Engineer: The site on this DUF5666 domain-containing protein from the Terrabacteria group is a face of strands and loops where hydrophobic side chains lie among acids and arginines. How does a helical minibinder cover the greasy parts while accommodating the charges?

The target sequence is: MLPAQASDRDAAPVGRMTVEGSDIICRGVVVARGPNLIVVLDTGETRIIIIISATTRFHGFRASWAALQANDRVVIVGQANGDGTVAAREVQVIGVSR

The starting binder, 90 residues long, is: SFLSSEEFEKLEEYIEEFRQLLIFKHRKRLEKKGVDADKEEKKIEKKADKIIEKVKKKLEKGPLARKFMLMYRKESEPEEILEALGIPFN

Computed backbone of the complex, before any changes:
């Protein structure tokens, strides 16, 4: 499976990610989750794969990986992996569905 | 003019999300300074609550409430939103 930015959208839009030094900051909605990752859709319609690890910290409305749900609104800080994914250092859950 | 029920519910939702963004920005600033933000959690949340109380007071004026919602929806930075409301963020 190729990374999302290698899809048929090869003119892959630059999302609304920001770069602060070595940090990547992503804001958006969780649209999918797997065992060790989530897919975040930003307002620029870019799908960003976020890699979750045992060291990833969770703050805000959800305090753990296990509690995170689809449709949660998040802001994430992490590091680019070179394959188009982001290794999450922190996930701030800023909004949740009811 | 005053807000409809639907507008008021959305405003409250945006205020709580904005509170979380203030916390995120404060944590990030501390980490840039080498401060362990987890050890400062109470102070960070207390500061955010104080700012949110000032925001709520400003937003009792209807035009500012609509301006806040517009800026938040456009994903303006928290600093820009607070500046528009005349509230310092340090």
């Amino acid at each position: 499976m190729l990374p999302a930015q290698a899809s048929d959208r090869d003119a892959a839009p630059v999302g609304r990610m920001t770069v602060e030094g070595s940090d990547i900051i992503c804001r958006g909605v969780v649209v999918a989750r797997g065992p060790n990752l989530i897919v975040v859709l930003d307002t620029g319609e870019t799908r960003i794969i976020i890699i979750i690890s045992a060291t990833t910290r969770f703050h805000g409305f959800r305090a753990s990986w296990a509690a995170l749900q689809a449709n949660d609104r998040v802001v994430i800080v992490g590091q680019a992996n070179g394959d188009g994914t982001v290794a999450a250092r922190e996930v701030q859950v800023i909004g949740v569905s009811r | 003019s005053f807000l409809s029920s639907e507008e008021f519910e959305k405003l409250e939702e945006y205020i709580e999300e904005f509170r979380q963004l203030l916390i995120f920005k404060h944590r990030k600033r501390l980490e840039k300074k080498g401060v362990d933000a987890d050890k400062e959690e109470k102070k960070i949340e207390k500061k955010a609550d104080k700012i949110i109380e000032k925001v709520k007071k400003k937003l009792e004026k209807g035009p500012l409430a609509r301006k806040f919602m517009l800026m938040y929806r456009k994903e303006s930075e928290p600093e820009e939103i607070l500046e528009a409301l005349g509230i310092p963020f340090n």

Analyst: Every structure and outcome here is computed from a modeled interface, not measured. Each trial mutates the parent, the best binder so far, and is compared with it.

Engineer: Should I expect K28Y, in helix 1, to boost binding?

Analyst: Yes, a boost is predicted. Lys28 forms salt bridges with target Glu20 and Asp23 and touches Ile25 and Val77, but sits near the like charge of Arg89. Tyrosine keeps the hydrophobic contacts and hydrogen-bonds to Asp23. A neutral ring with a polar tip probably suits this mixed patch. K28Y is carried forward.

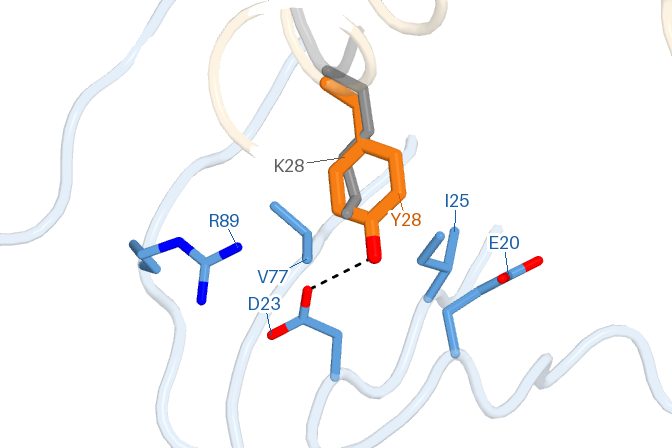
K28Y near target Glu20, Asp23, Ile25, Val77 and Arg89, with the old side chain gray, the new one orange and target residues blue. In every panel, a dashed line is a polar contact in that particular model; the text goes by what most predictions agree on, which may be fewer bonds.

Engineer: Is the Q20E variant tighter or looser than this parent?

Analyst: Neither; predicted affinity is about the same. In helix 1, glutamate copies glutamine, resting against target Phe61 and Ile94 and hydrogen-bonding to Gln92. The parent stays.

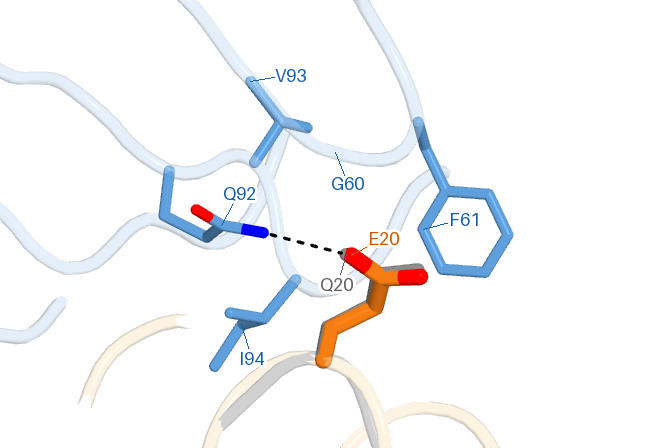
Q20E beside target Phe61, Gln92 and Ile94.

Engineer: How does E16V rate: better, worse or equivalent?

Analyst: Equivalent, by prediction. Both side chains lean on target Phe61 from helix 1, so that contact apparently needs no charge.

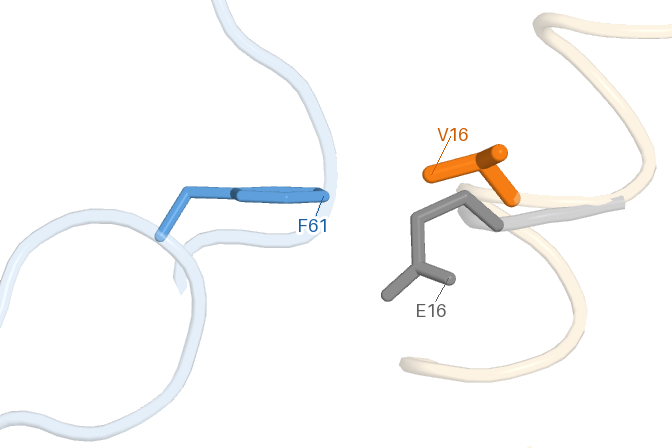
E16V beside target Phe61.

Engineer: Does E17K make a better binder?

Analyst: No, a worse one in the model. Glu17, in helix 1, has a salt bridge with target Arg73. Lysine still touches Ile94 and Gly95 and adds Phe61, but loses the bridge. Replacing an acid with a base near an arginine is the likely cost.

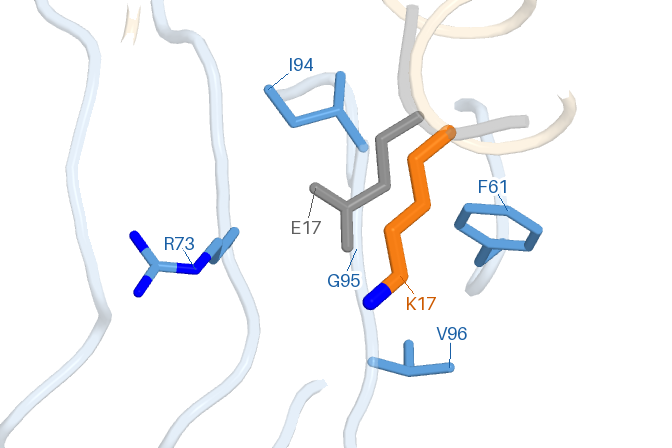
E17K among target Phe61, Arg73, Ile94 and Gly95.

Engineer: Can I order Y28E without worrying about losing binding?

Analyst: No, binding is predicted to drop. Glutamate gains a salt bridge with target Arg89, but gives up the Ile25 contact and the Asp23 hydrogen bond, and lies near the negative Asp23 and Glu90. Either charge seems to meet repulsion here, so Tyr28 stays.

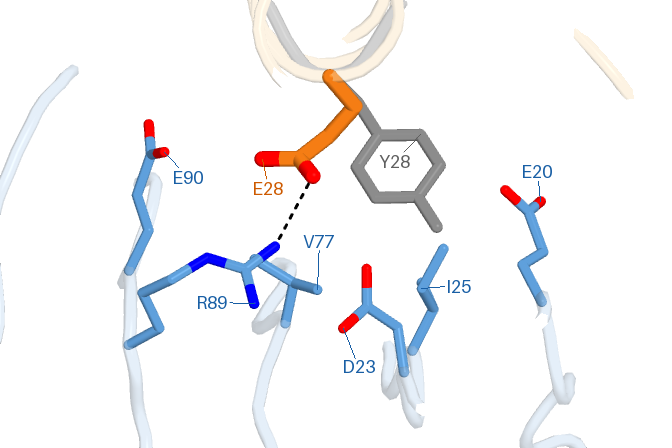
Y28E among target Asp23, Ile25, Val77, Arg89 and Glu90.

Engineer: Would E31Q bind less well than the parent?

Analyst: No, it is expected to bind about as well. This helix 1 glutamate pairs with target Arg57 but sits close to Glu90. Glutamine exchanges both the attraction and the repulsion for a hydrogen bond to Glu90, plausibly an even trade.

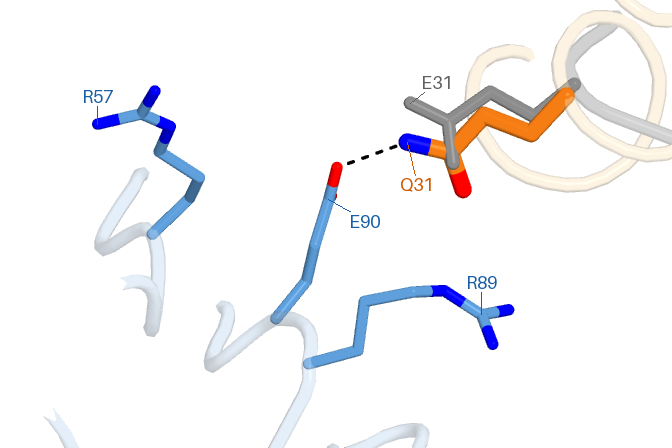
E31Q near target Arg57, Arg89 and Glu90.

Engineer: Should I expect a gain from E77L?

Analyst: No, expect no real change. This loop position only grazes target Thr18 with either side chain, leaving leucine little to bury.

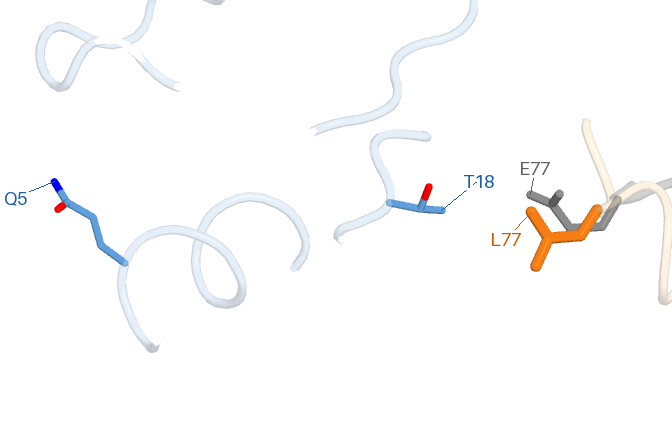
E77L near target Gln5 and Thr18.

Engineer: With L21A and S76A together, is binding tighter or looser?

Analyst: Far looser, the model predicts. Leu21, in helix 1, lies against target Arg27, Val75 and Ile94, whereas alanine scarcely reaches Ile94. Loop position 76 only brushes target Arg27 either way. Lost leucine packing is the likelier cause, though the pair doesn't isolate it.

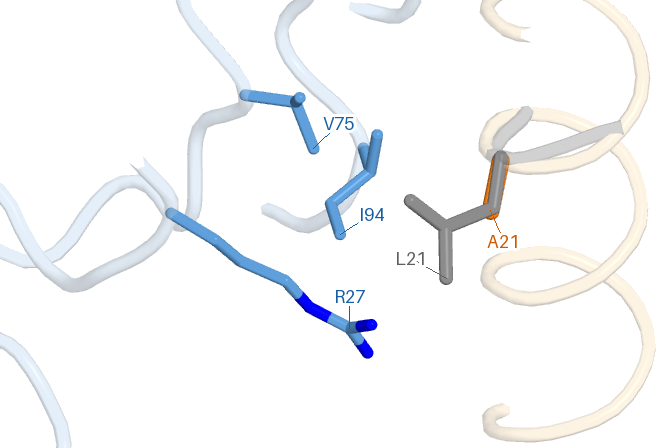
L21A facing target Arg27, Val75 and Ile94.

Engineer: Is E75D better, worse or equivalent?

Analyst: The prediction is equivalent. In the binder's loop, both acids touch target Arg27 and hydrogen-bond to Thr43. Aspartate adds a salt bridge with that arginine and a contact with Gly15, but binder Asp38 loses its bridge to target Arg57. The parent is unchanged.

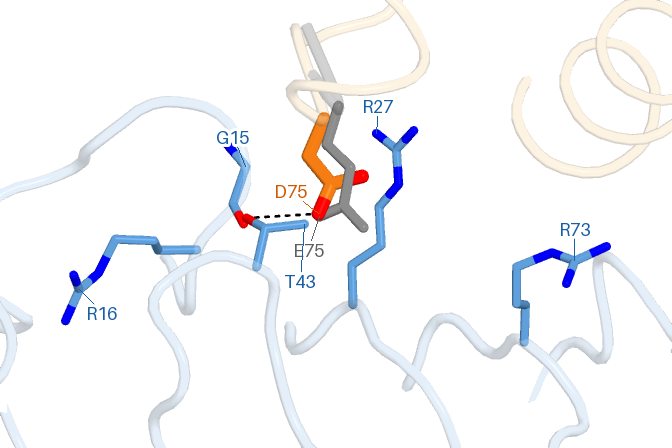
E75D near target Gly15, Arg27 and Thr43.

Engineer: Do Q20E and E75G together make a better binder?

Analyst: Yes, they are predicted to. Position 20 keeps its contacts, while Gly75 gives up the hydrogen bond to target Thr43 and makes only glancing contact. Elsewhere, binder Lys25 gains a salt bridge with target Glu20, and the backbone of binder Tyr72 hydrogen-bonds to target Arg27.

Q20E alone made no difference, which points to glycine or the combination; perhaps a more flexible loop lets its neighbors settle. Both mutations are carried forward.

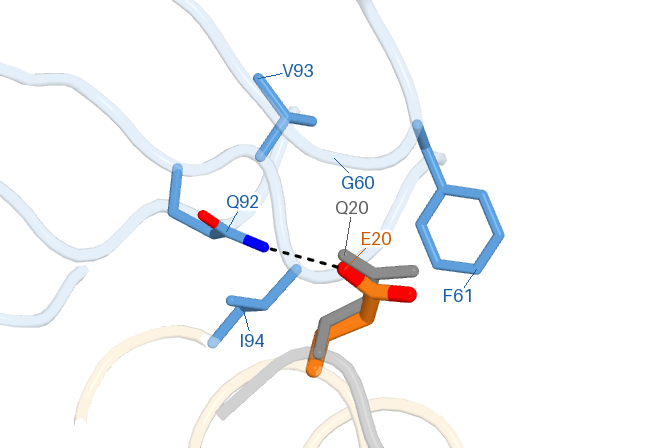
Q20E, one of the paired mutations, beside target Phe61, Gln92 and Ile94.

Engineer: Can I order E13D with E16K without losing binding?

Analyst: Yes, predicted binding holds steady. In helix 1, position 13 loses its faint touch on target Arg73, and position 16 leaves Phe61 to skim Ile94. Both contacts appear dispensable.

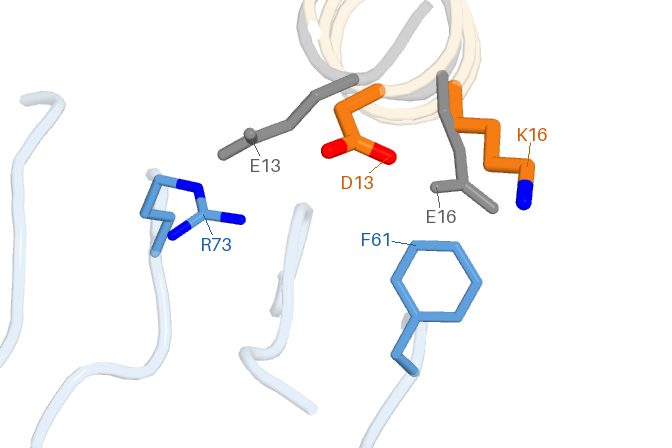
E13D and E16K near target Phe61 and Arg73.

Engineer: Would S76E bind less well than the parent?

Analyst: No, about as well in the model. Ser76 now makes a backbone hydrogen bond to target Arg27. Glutamate loses it and hardly reaches Arg16 or Arg27, while the binder's own Arg27 gains a salt bridge with target Glu90. An acid merely near arginines seems to earn nothing.

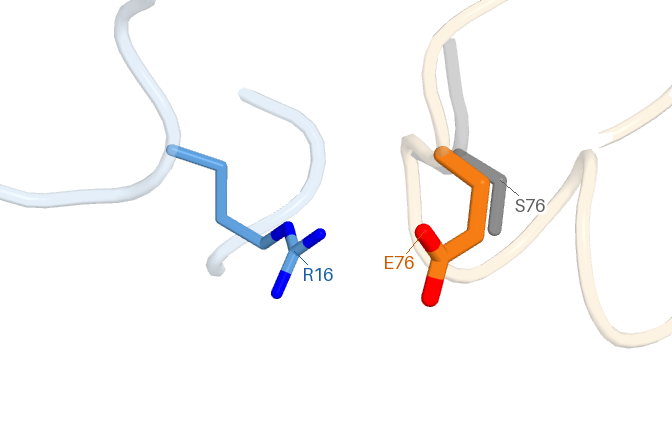
S76E near target Arg16.

Engineer: Should D49E boost binding?

Analyst: No, no change is expected. This helix 2 position has no lasting contact with the target as either acid.

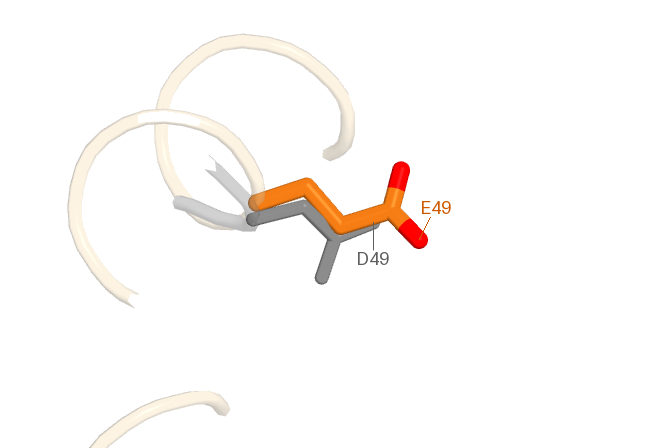
D49E, with no target residue close enough to draw.

Engineer: Are L21D and R73V together tighter or looser?

Analyst: Looser, by prediction. Asp21 forms a salt bridge with target Arg27 but abandons leucine's packing against that residue and Val75. Binder Tyr72 also loses its hydrogen bonds to that arginine. Binder position 73, in helix 3, just brushes Thr43 before and after. I suspect the loss of leucine again, though the mutations come paired.

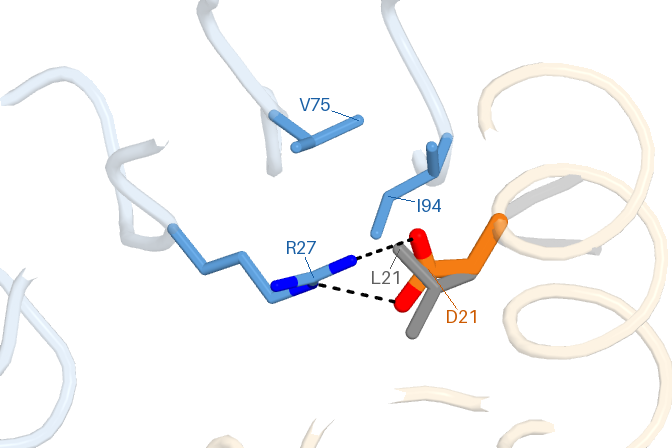
L21D facing target Arg27, Val75 and Ile94.

Engineer: How does R73Y rate?

Analyst: Equivalent in the model. Binder Arg73 has only a marginal contact with target Thr43, and tyrosine has no steady one. That tolerance supports suspecting position 21 in the previous trial.

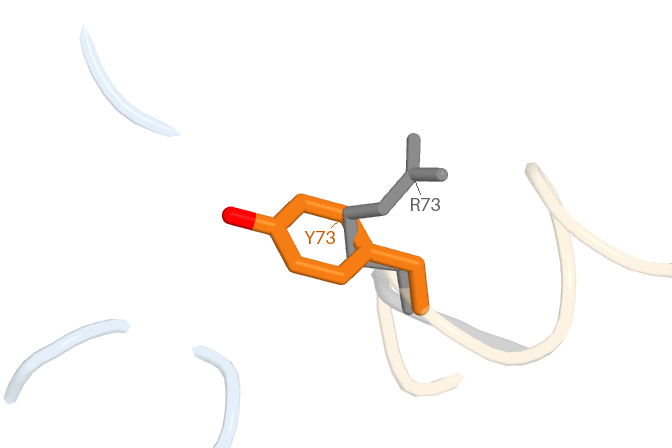
R73Y, with no target residue close enough to draw.

Engineer: Do E17S and I23E together improve the binder?

Analyst: No, it is predicted to be worse. Ser17 hydrogen-bonds to the backbone of target Ile94 but loses glutamate's packing against Arg73 and Ile94. Position 23, also in helix 1, only skims Gln92 either way, and binder Tyr72 loses a hydrogen bond to target Arg27. Shortening residue 17 may be responsible, but I23E could also matter.

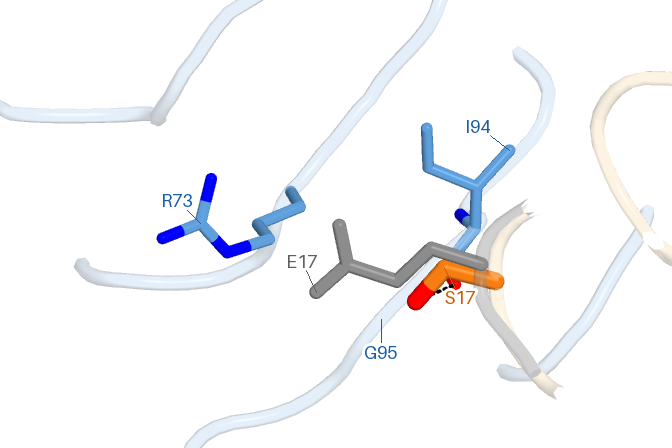
E17S near target Arg73, Ile94 and Gly95.

Engineer: Can I order F24K without worrying about binding?

Analyst: No, a large drop is predicted. From helix 1, Phe24 covers target Ile25, Val75, Val77 and Gln92. With lysine, the model cannot place the binder reliably, so its new contacts are unknown. Presumably a charged chain is a poor substitute for a ring on this hydrophobic patch.

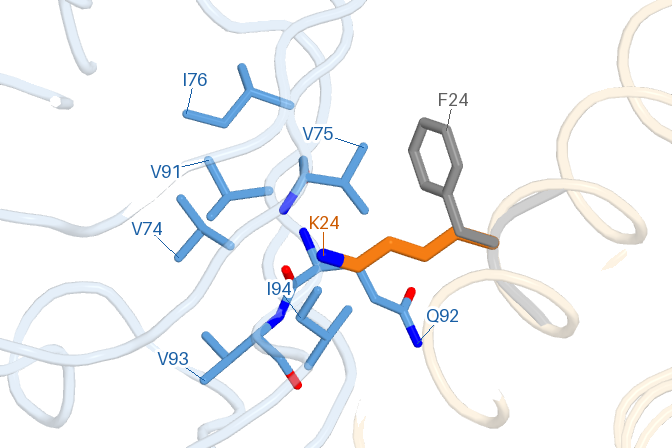
F24K laid onto the parent's pose, near target Val75, Gln92 and Ile94.

Engineer: Would Y72V bind less well than the parent?

Analyst: Yes, less well by prediction. Tyr72, in helix 3, lies along target Arg27 and hydrogen-bonds to it through both side chain and backbone. Valine keeps only the backbone bond, which suggests that the ring and its hydroxyl contribute. Binder Leu21 also slips from target Val75 to Ile94.

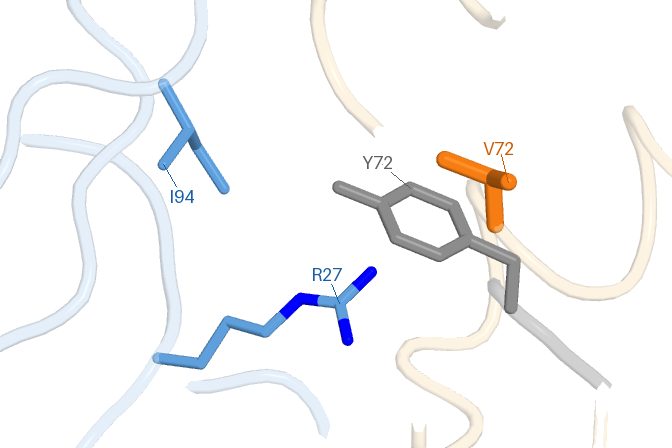
Y72V near target Arg27 and Ile94.

Engineer: Which design is best overall?

Analyst: The one carrying Q20E, K28Y and E75G. It is predicted to bind far better than the start, with a confidently modeled interface.

Its sequence is: SFLSSEEFEKLEEYIEEFRELLIFKHRYRLEKKGVDADKEEKKIEKKADKIIEKVKKKLEKGPLARKFMLMYRKGSEPEEILEALGIPFN

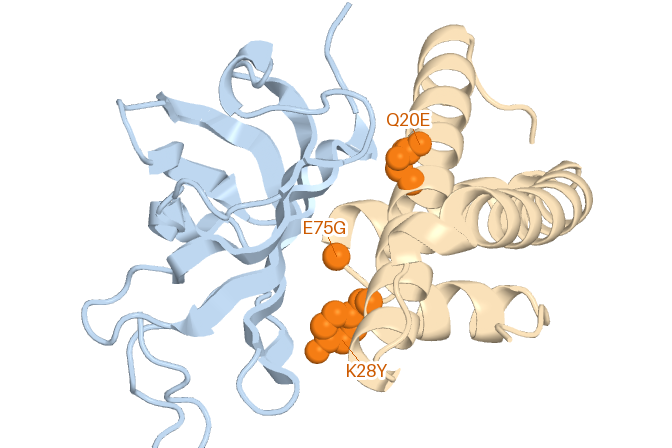
The final complex, with the target pale blue, the binder pale orange and side chains that differ from the start as orange spheres.

Engineer: What does this target want from a binder?

Analyst: The predictions favor a hydrophobic ridge along helix 1. Binder Phe24 covers target Ile25, Val75 and Val77, and Leu21 appears to extend that cover toward target Arg27, though the evidence for leucine comes from paired mutations. At binder position 28, where hydrophobic surface meets mixed charges, tyrosine is favored over lysine or glutamate.

Around that ridge, they favor binder Glu17 beside target Arg73, Tyr72 against target Arg27, and glycine at loop position 75, at least alongside binder Glu20. Binder positions 13, 16, 31, 49, 73, 76 and 77 tolerate the substitutions tried. The models argue against a positive charge at 17, a small side chain at 72, and shrinking or charging 21, 24 or 28, even when a new salt bridge is on offer.